# Mutating a minibinder against a Mannheimia PTS IIB component

The target is the glucose-like IIB component of the PTS system from Mannheimia.

Target sequence: MFFTKHQVKQGGATHPLTKKENSMSNSLTDKALVVIAALGGKENIVDVYSCITRLRVEVKNTQIVEWDKIKSVGALGVVTSGSVIQSIFGSEAEHYRDEIKRILNI

Starting binder: PPSPKEVLIKLQVMIAKGEVTVEQAINILRERFGEELAERVRRFVEENAGEDEPADYFYVYAMKLEAQQ

Backbone model:
């Protein structure tokens, strides 16, 4: 029961978790947020899944996808197959899949 | 100069983008690192990809090389 929960809302002080936190957890969340935005946001995202090396996201409109931003967070490459944007993240692909689904509550 | 691991990862991306075929990627490995590595990768991809995307197995092989540290 180690939820460092339920205290944050009262001290007027916000601890600067996002600035210098454990790089693994915060870094993935921050990068996933960039990927979501680059894909056109929740409204543009139809489905999120992955394979061995690729995060696969079906989108409604591929023309608004910001490919360079996906590469900037560490994707080795970005390709499309129809409406599916395939971001090559290597072994991190499933972690991006899970984090994006968590953020979007899907 | 790029290591075999780095080149394998780049070849995965190139195959995924349609810039080279698997056979062309194997030839690139052969030219840069010799026949032995190229043949090992070719067999690994043939034995493991089946109907899956063979590009992914260039990445998987690259990770095997990393583990040999």
């Amino acid at each position: 029961m180690f939820f460092t929960k339920h205290q944050v809302k009262q001290g007027g002080a916000t601890h600067p978790l996002t600035k210098k936190e454990n790089s693994m957890s915060n870094s993935l969340t921050d990068k996933a947020l960039v990927v979501i935005a680059a894909l056109g946001g929740k409204e543009n995202i139809v489905d999120v899944y992955s394979c061995i090396t690729r995060l696969r996201v079906e989108v409604k409109n591929t023309q608004i996808v910001e490919w360079d931003k996906i590469k900037s967070v560490g994707a080795l490459g970005v390709v499309t197959s129809g409406s599916v944007i395939q971001s090559i993240f290597g072994s991190e692909a499933e972690h991006y899949r899970d984090e994006i689904k968590r953020i979007l509550n899907i | 100069p790029p290591s075999p691991k780095e080149v394998l990862i780049k070849l995965q991306v190139m195959i995924a983008k349609g810039e080279v075929t698997v056979e062309q990627a194997i030839n690139i490995l052969r030219e840069r690192f010799g026949e032995e590595l190229a043949e090992r990768v070719r067999r690994f991809v043939e034995e493991n990809a089946g109907e899956d995307e063979p590009a992914d197995y260039f990445y998987v092989y690259a990770m095997k090389l990393e583990a040999q540290q």

Every structure and effect described here is a computed prediction, and none has been confirmed by experiment.

## p.Tyr59Leu

Q: Tyr59, in the binder's fourth helix, rests against target Thr53, Leu76 and Gly90 and hydrogen-bonds to the backbone of Ser91. Is p.Tyr59Leu predicted to bind more tightly than the starting design?

A: No, far less tightly, and it finds no reliable pose. Leucine probably lacks the reach and hydroxyl needed to engage that target loop.

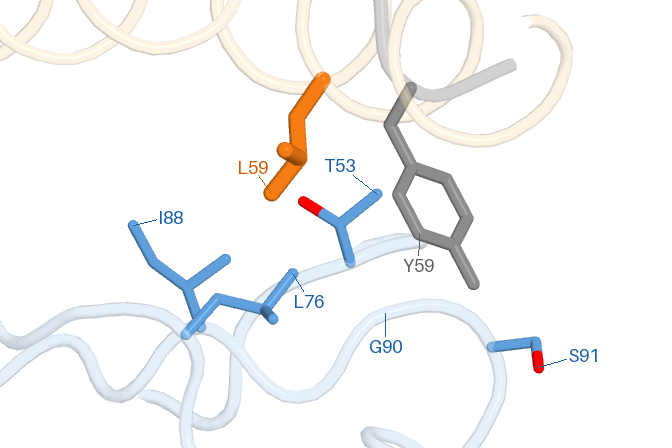
Binder p.Tyr59Leu near target Thr53, Leu76, Ile88, Gly90 and Ser91, with the old side chain gray, the new one orange and target residues blue. Each close-up shows one of several predicted models, with close polar atoms joined by dashes; only those that persist from model to model count as bonds in the text.

## p.Asp56Ser

Q: Binder Asp56, in the same helix, touches target Ile52 and Thr53, hydrogen-bonds to Thr53 and forms a salt bridge with Arg54. Is p.Asp56Ser predicted to bind more strongly?

A: No, it appears comparable, so the starting design remains the current lead. Serine keeps the Ile52 contact and the Thr53 hydrogen bond. Binder Gln12 loses its own bond to Thr53, while binder Asp52 picks up target Cys51 and the Ile52 backbone. The salt bridge seems dispensable.

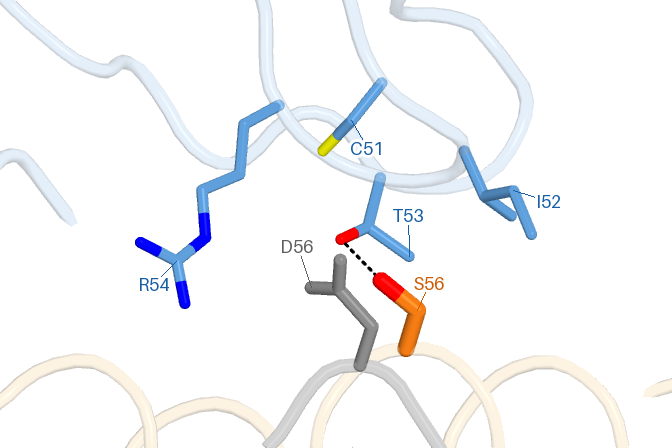
Binder p.Asp56Ser beside target Cys51, Ile52, Thr53 and Arg54.

## p.Asp56Val

Q: Does p.Asp56Val, which replaces the same hydrogen-bonding aspartate, hurt predicted binding?

A: Yes, severely, leaving the pose uncertain. Valine and serine both give up the charge, but valine also cannot hydrogen-bond to target Thr53, which may be the difference.

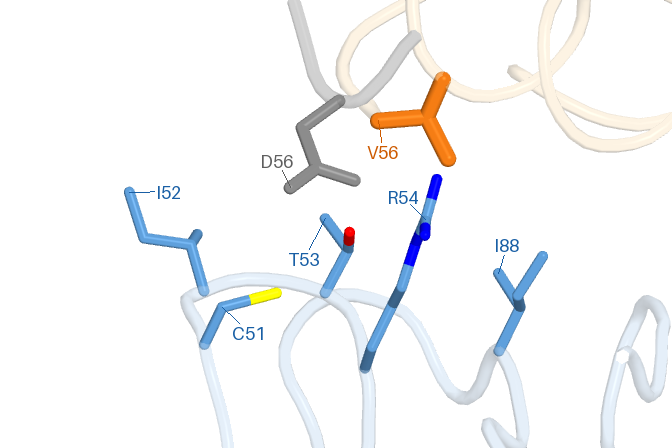
Binder p.Asp56Val among target Cys51, Ile52, Thr53, Arg54 and Ile88.

## p.Glu53Ile

Q: From a binder loop, Glu53 forms salt bridges with target Arg54 and Arg56. Is p.Glu53Ile expected to bind more tightly than the current lead?

A: No, less tightly, with no dependable pose. A hydrocarbon side chain is probably a poor partner for these positive charges.

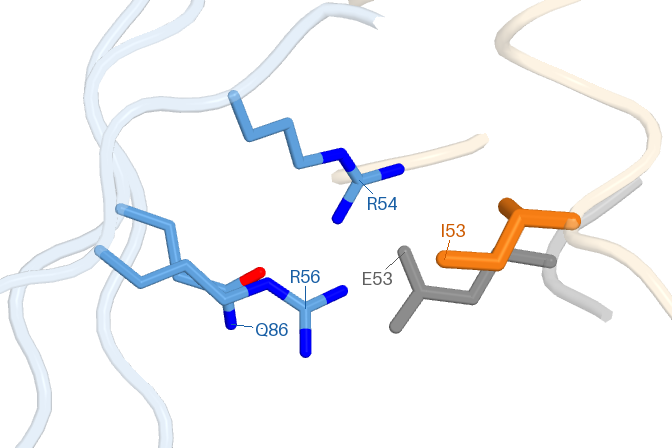
Binder p.Glu53Ile near target Arg54, Arg56 and Gln86.

## p.Lys17Tyr

Q: Lys17, in the binder's first helix, lies against target Val79 and near the like charge of target Lys71. Is p.Lys17Tyr predicted to bind more strongly?

A: Yes, it appears to, and it becomes the current lead. Tyrosine covers Gly77 and Val79 on a target strand and hydrogen-bonds to the Val78 backbone. That fit, plus relief from charge repulsion, likely outweighs the contacts lost between binder Asp56 and target Ile52 and between binder Tyr59 and target Leu76.

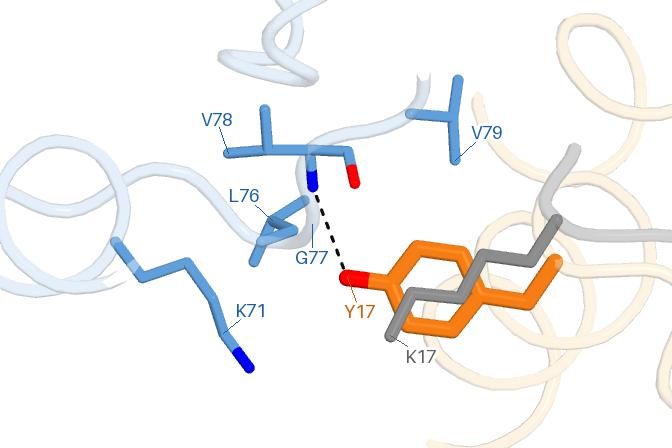
Binder p.Lys17Tyr beside target Lys71 and Leu76 through Val79.

## p.Asp52Glu + p.Glu53Leu

Q: In the current lead, binder loop residue Asp52 just brushes target Ile52, and Glu53 only grazes target Arg54 and Arg56. Does p.Asp52Glu + p.Glu53Leu hurt modelled binding?

A: Yes, it does. Both new side chains skim target Arg56, and the leucine also grazes Cys51. Binder Tyr59 gains target Ser91, while binder Ile9 leaves target Leu76. Losing the acid at position 53 would fit the isoleucine result, but the two mutations cannot be separated.

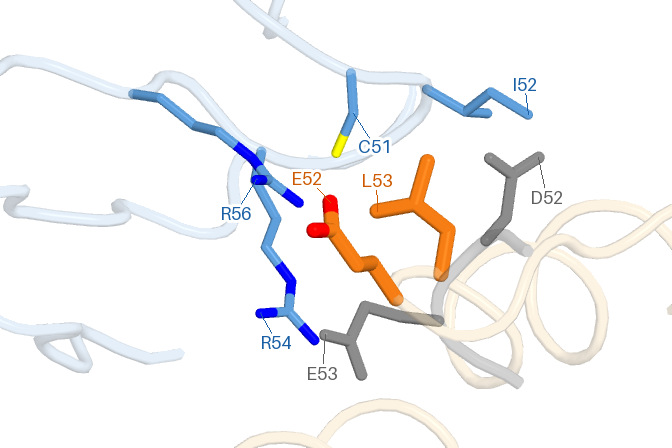
Binder p.Asp52Glu + p.Glu53Leu near target Cys51, Ile52, Arg54 and Arg56.

## p.Val13Ala

Q: Val13, in the binder's first helix, nestles against target Leu76. Is p.Val13Ala predicted to bind more tightly than the current lead?

A: No, much less tightly, and its placement is unreliable. Alanine is probably too short to maintain this hydrophobic contact.

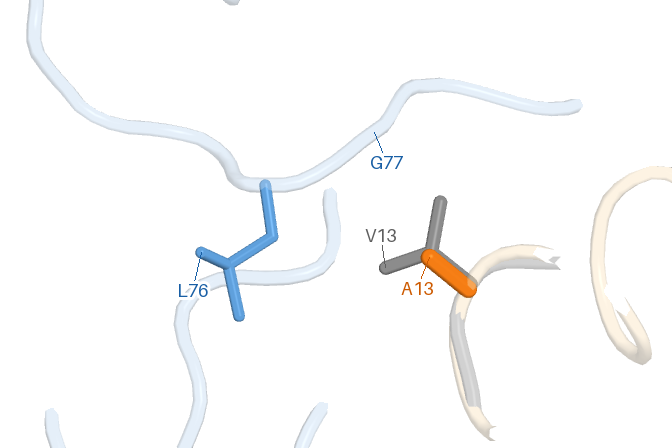
Binder p.Val13Ala, laid onto the earlier design's pose, near target Leu76 and Gly77.

## p.Tyr57Leu

Q: Tyr57, in the binder's fourth helix, leans on Ile52 in a target loop. Is p.Tyr57Leu predicted to bind more strongly?

A: No, it appears weaker. Leucine makes no lasting target contact, suggesting that the ring's reach matters. Binder Asp52 and Asp56 move against target Ile52 and binder Tyr59 meets Ser91, but Asp56 loses its salt bridge and binder Ile9 leaves target Leu76.

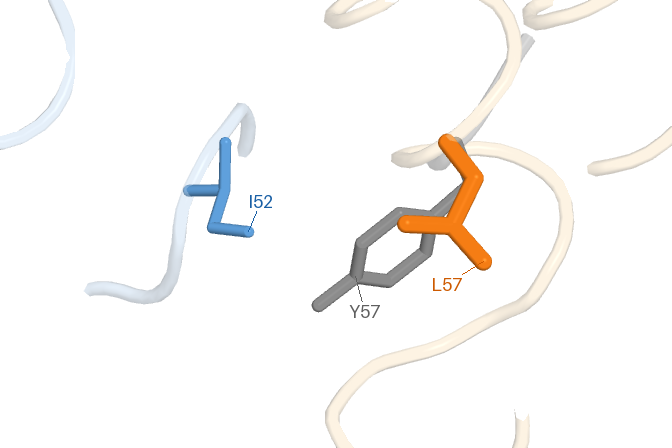
Binder p.Tyr57Leu beside target Ile52.

## p.Pro4Val + p.Arg40Gln

Q: Neither Pro4, in the binder's first helix, nor Arg40, in its third, stays in touch with the target. Does p.Pro4Val + p.Arg40Gln hurt predicted binding?

A: No, it helps, and both mutations join the current lead. Neither new residue makes steady contact either, so the interface does not explain the gain, and neither can be credited alone.

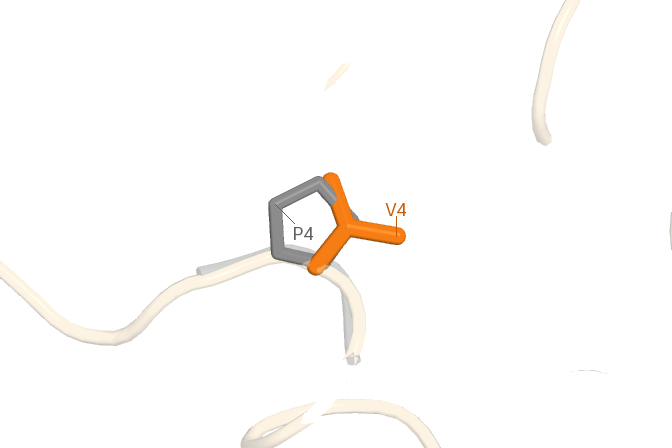
Binder p.Pro4Val, with the old binder laid onto the new pose and no target residue close enough to draw.

## p.Asp56Gln

Q: Binder Asp56 now touches and hydrogen-bonds to target Thr53 and pairs with Arg54. Is p.Asp56Gln expected to bind more tightly than the current lead?

A: No, far less tightly. Glutamine touches target Ile52 and Thr53 but hydrogen-bonds to the Ile52 backbone instead. Binder Glu53 gains salt bridges and Tyr59 another bond to target Ser91, while Ile9 leaves target Leu76. Taken with serine and valine, this suggests that the position needs a short polar group bonding to Thr53.

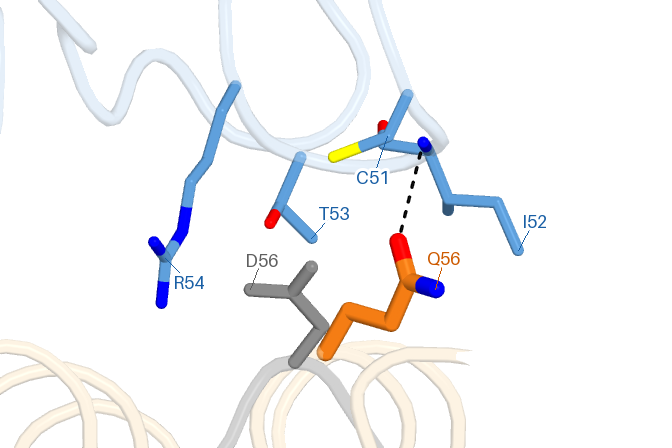
Binder p.Asp56Gln beside target Cys51, Ile52, Thr53 and Arg54.

## p.Tyr59Gln

Q: Binder Tyr59 spans target Thr53, Leu76 and Gly90 and bonds to the Ser91 backbone. Is p.Tyr59Gln predicted to bind more strongly?

A: No, it appears to bind more weakly. Glutamine retains only the Thr53 contact. Since leucine also fares poorly, the site probably wants tyrosine's combination of a broad ring and a polar tip.

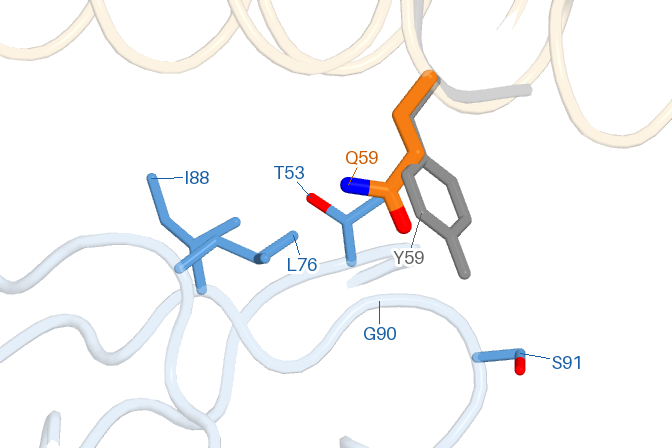
Binder p.Tyr59Gln among target Thr53, Leu76, Ile88, Gly90 and Ser91.

## p.Glu19Phe

Q: Glu19 sits in a binder loop with no consistent target contact. Does p.Glu19Phe hurt computed binding?

A: Yes, it does. Phenylalanine finds no stable partner, and binder Ile9 loses touch with target Leu76. The contacts offer no clear cause.

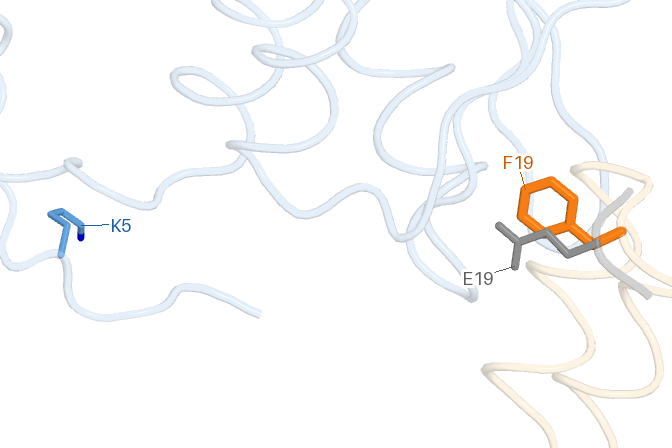
Binder p.Glu19Phe near target Lys5.

## p.Tyr17Lys

Q: Binder Tyr17 covers target Gly77 and Val79 and bonds to the Val78 backbone. Is the reversion p.Tyr17Lys predicted to bind more tightly than the current lead?

A: No, less tightly. Lysine keeps only the Val79 contact, supporting the idea that tyrosine's wider coverage and hydrogen bond account for its advantage.

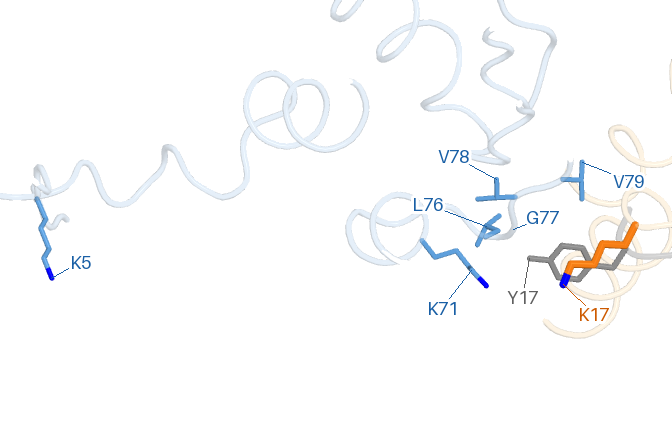
Binder p.Tyr17Lys with target Lys5, Lys71 and Leu76 through Val79.

## p.Tyr17Phe + p.Ala55Thr

Q: Binder Tyr17 bonds to the target's Val78 backbone, while Ala55, in the binder's fourth helix, grazes target Arg54. Is p.Tyr17Phe + p.Ala55Thr predicted to bind more strongly?

A: No, it appears far weaker, with no trustworthy pose. Phenylalanine lacks the bonding hydroxyl and threonine adds bulk near Arg54, so either or both could be responsible.

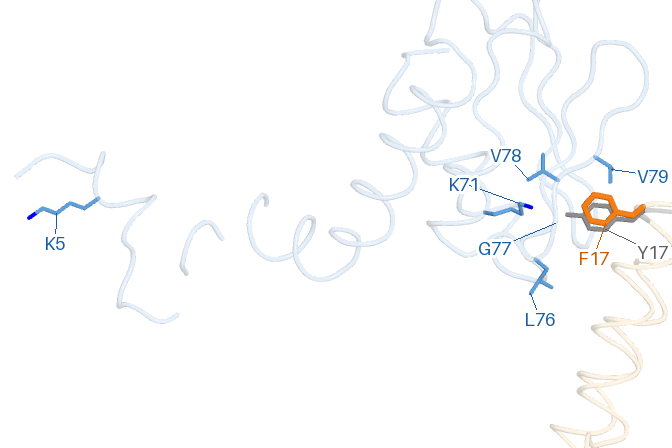
Binder p.Tyr17Phe with target Lys5, Lys71 and Leu76 through Val79.

## p.Ala55Gln

Q: Binder Ala55 makes only glancing contact with target Arg54. Does p.Ala55Gln hurt predicted binding?

A: Yes, badly. Glutamine still only grazes Arg54. Binder Asp56 loses its salt bridge as Glu53 pairs with the target arginines, and binder Ile9 leaves target Leu76. The larger side chain may disturb how the helix sits, though the contacts hardly explain so large a drop.

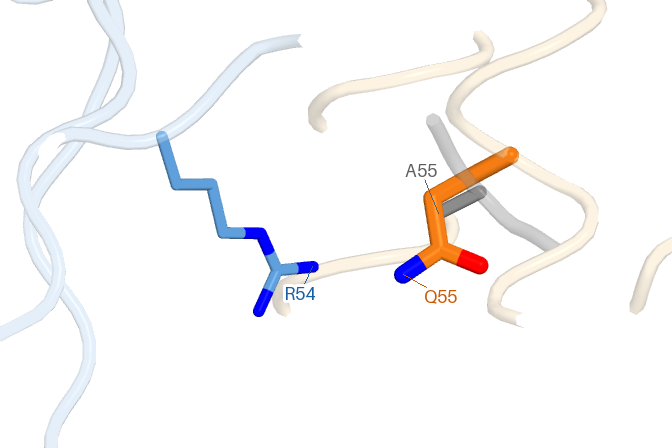
Binder p.Ala55Gln beside target Arg54.

## p.Gln12Leu

Q: Gln12, in the binder's first helix, hydrogen-bonds to target Thr53. Is p.Gln12Leu expected to bind more tightly than the current lead?

A: Yes, more tightly, and it takes over as the current lead. Leucine fits against target Thr53 and Ile88. Binder Tyr59 adds packing and another hydrogen bond at target Ser91, while Asp56 gives up its salt bridge. Covering nonpolar surface here seems worth more than glutamine's hydrogen bond.

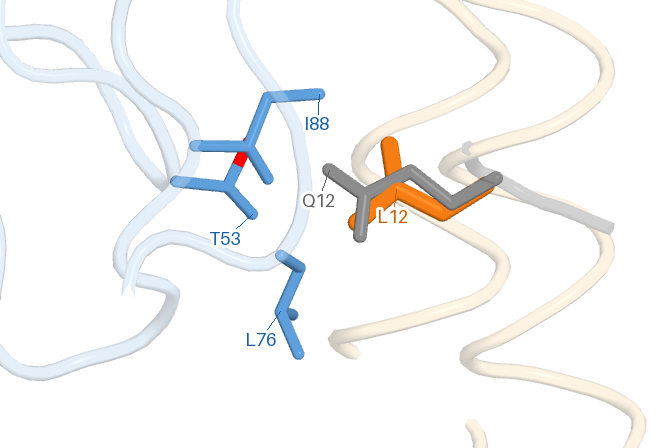
Binder p.Gln12Leu among target Thr53, Leu76 and Ile88.

## p.Asn27Asp

Q: Asn27, in the binder's second helix, has no regular contact with the target. Is p.Asn27Asp predicted to bind more strongly?

A: No, it appears comparable and is not carried forward. Aspartate also stays clear of the target, which probably explains why the added charge matters so little.

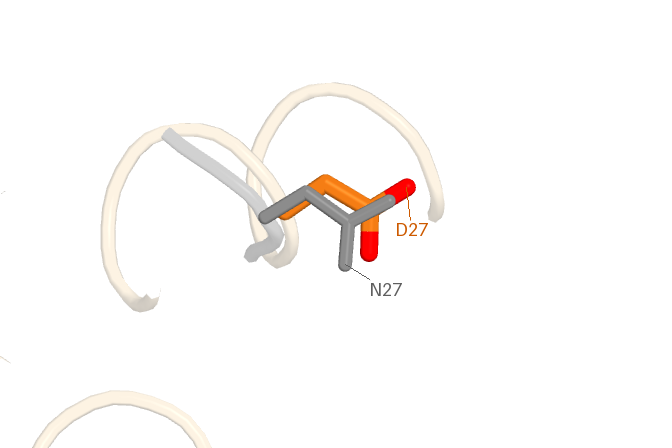
Binder p.Asn27Asp, with no target residue close enough to draw.

## p.Leu12Ser

Q: Binder Leu12 sits against target Thr53 and Ile88. Does p.Leu12Ser hurt modelled binding?

A: Yes, greatly. Serine holds no steady contact, and binder Tyr59 loses its recent gains at target Ser91. Binder Glu53 and Asp56 engage target Arg54 without making up the loss. As with glutamine, a polar residue seems unable to match leucine's packing.

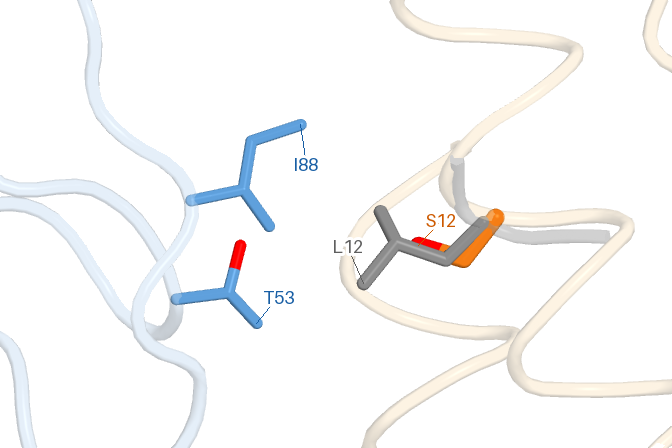
Binder p.Leu12Ser near target Thr53 and Ile88.

## The final design

The best design carries p.Pro4Val + p.Gln12Leu + p.Lys17Tyr + p.Arg40Gln. It is predicted to bind far more strongly than the starting design, with a confidently modelled interface.

Final binder: PPSVKEVLIKLLVMIAYGEVTVEQAINILRERFGEELAEQVRRFVEENAGEDEPADYFYVYAMKLEAQQ

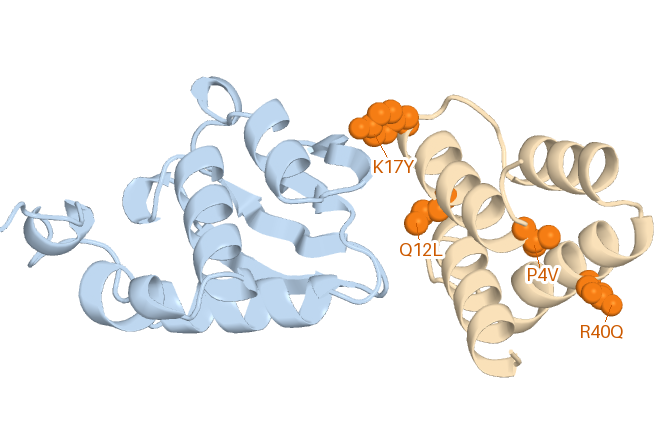
The final complex, with the target pale blue, the binder pale orange and side chains that differ from the start as orange spheres.

## What this target wants

On the binder's first helix, the predictions favor hydrophobic packing: Leu12 against target Thr53 and Ile88, and Val13 against target Leu76. They also favor Tyr17, which lies over target Gly77 and Val79 and bonds to the Val78 backbone.

On the binder's fourth helix, they favor Tyr57 against target Ile52 and Tyr59 reaching across target Thr53 to Gly90 and Ser91. Binder position 56 does best with a short polar side chain, aspartate or serine, that hydrogen-bonds to Thr53. In the preceding loop, acidic Glu53 suits target Arg54 and Arg56.

The predictions argue against shrinking binder residues 12 or 13, placing lysine at 17, or replacing the rings at 57 and 59 with smaller side chains. They also disfavor a hydrophobic residue at 53, valine or glutamine at 56, added bulk at 55 and, for unclear reasons, phenylalanine at 19.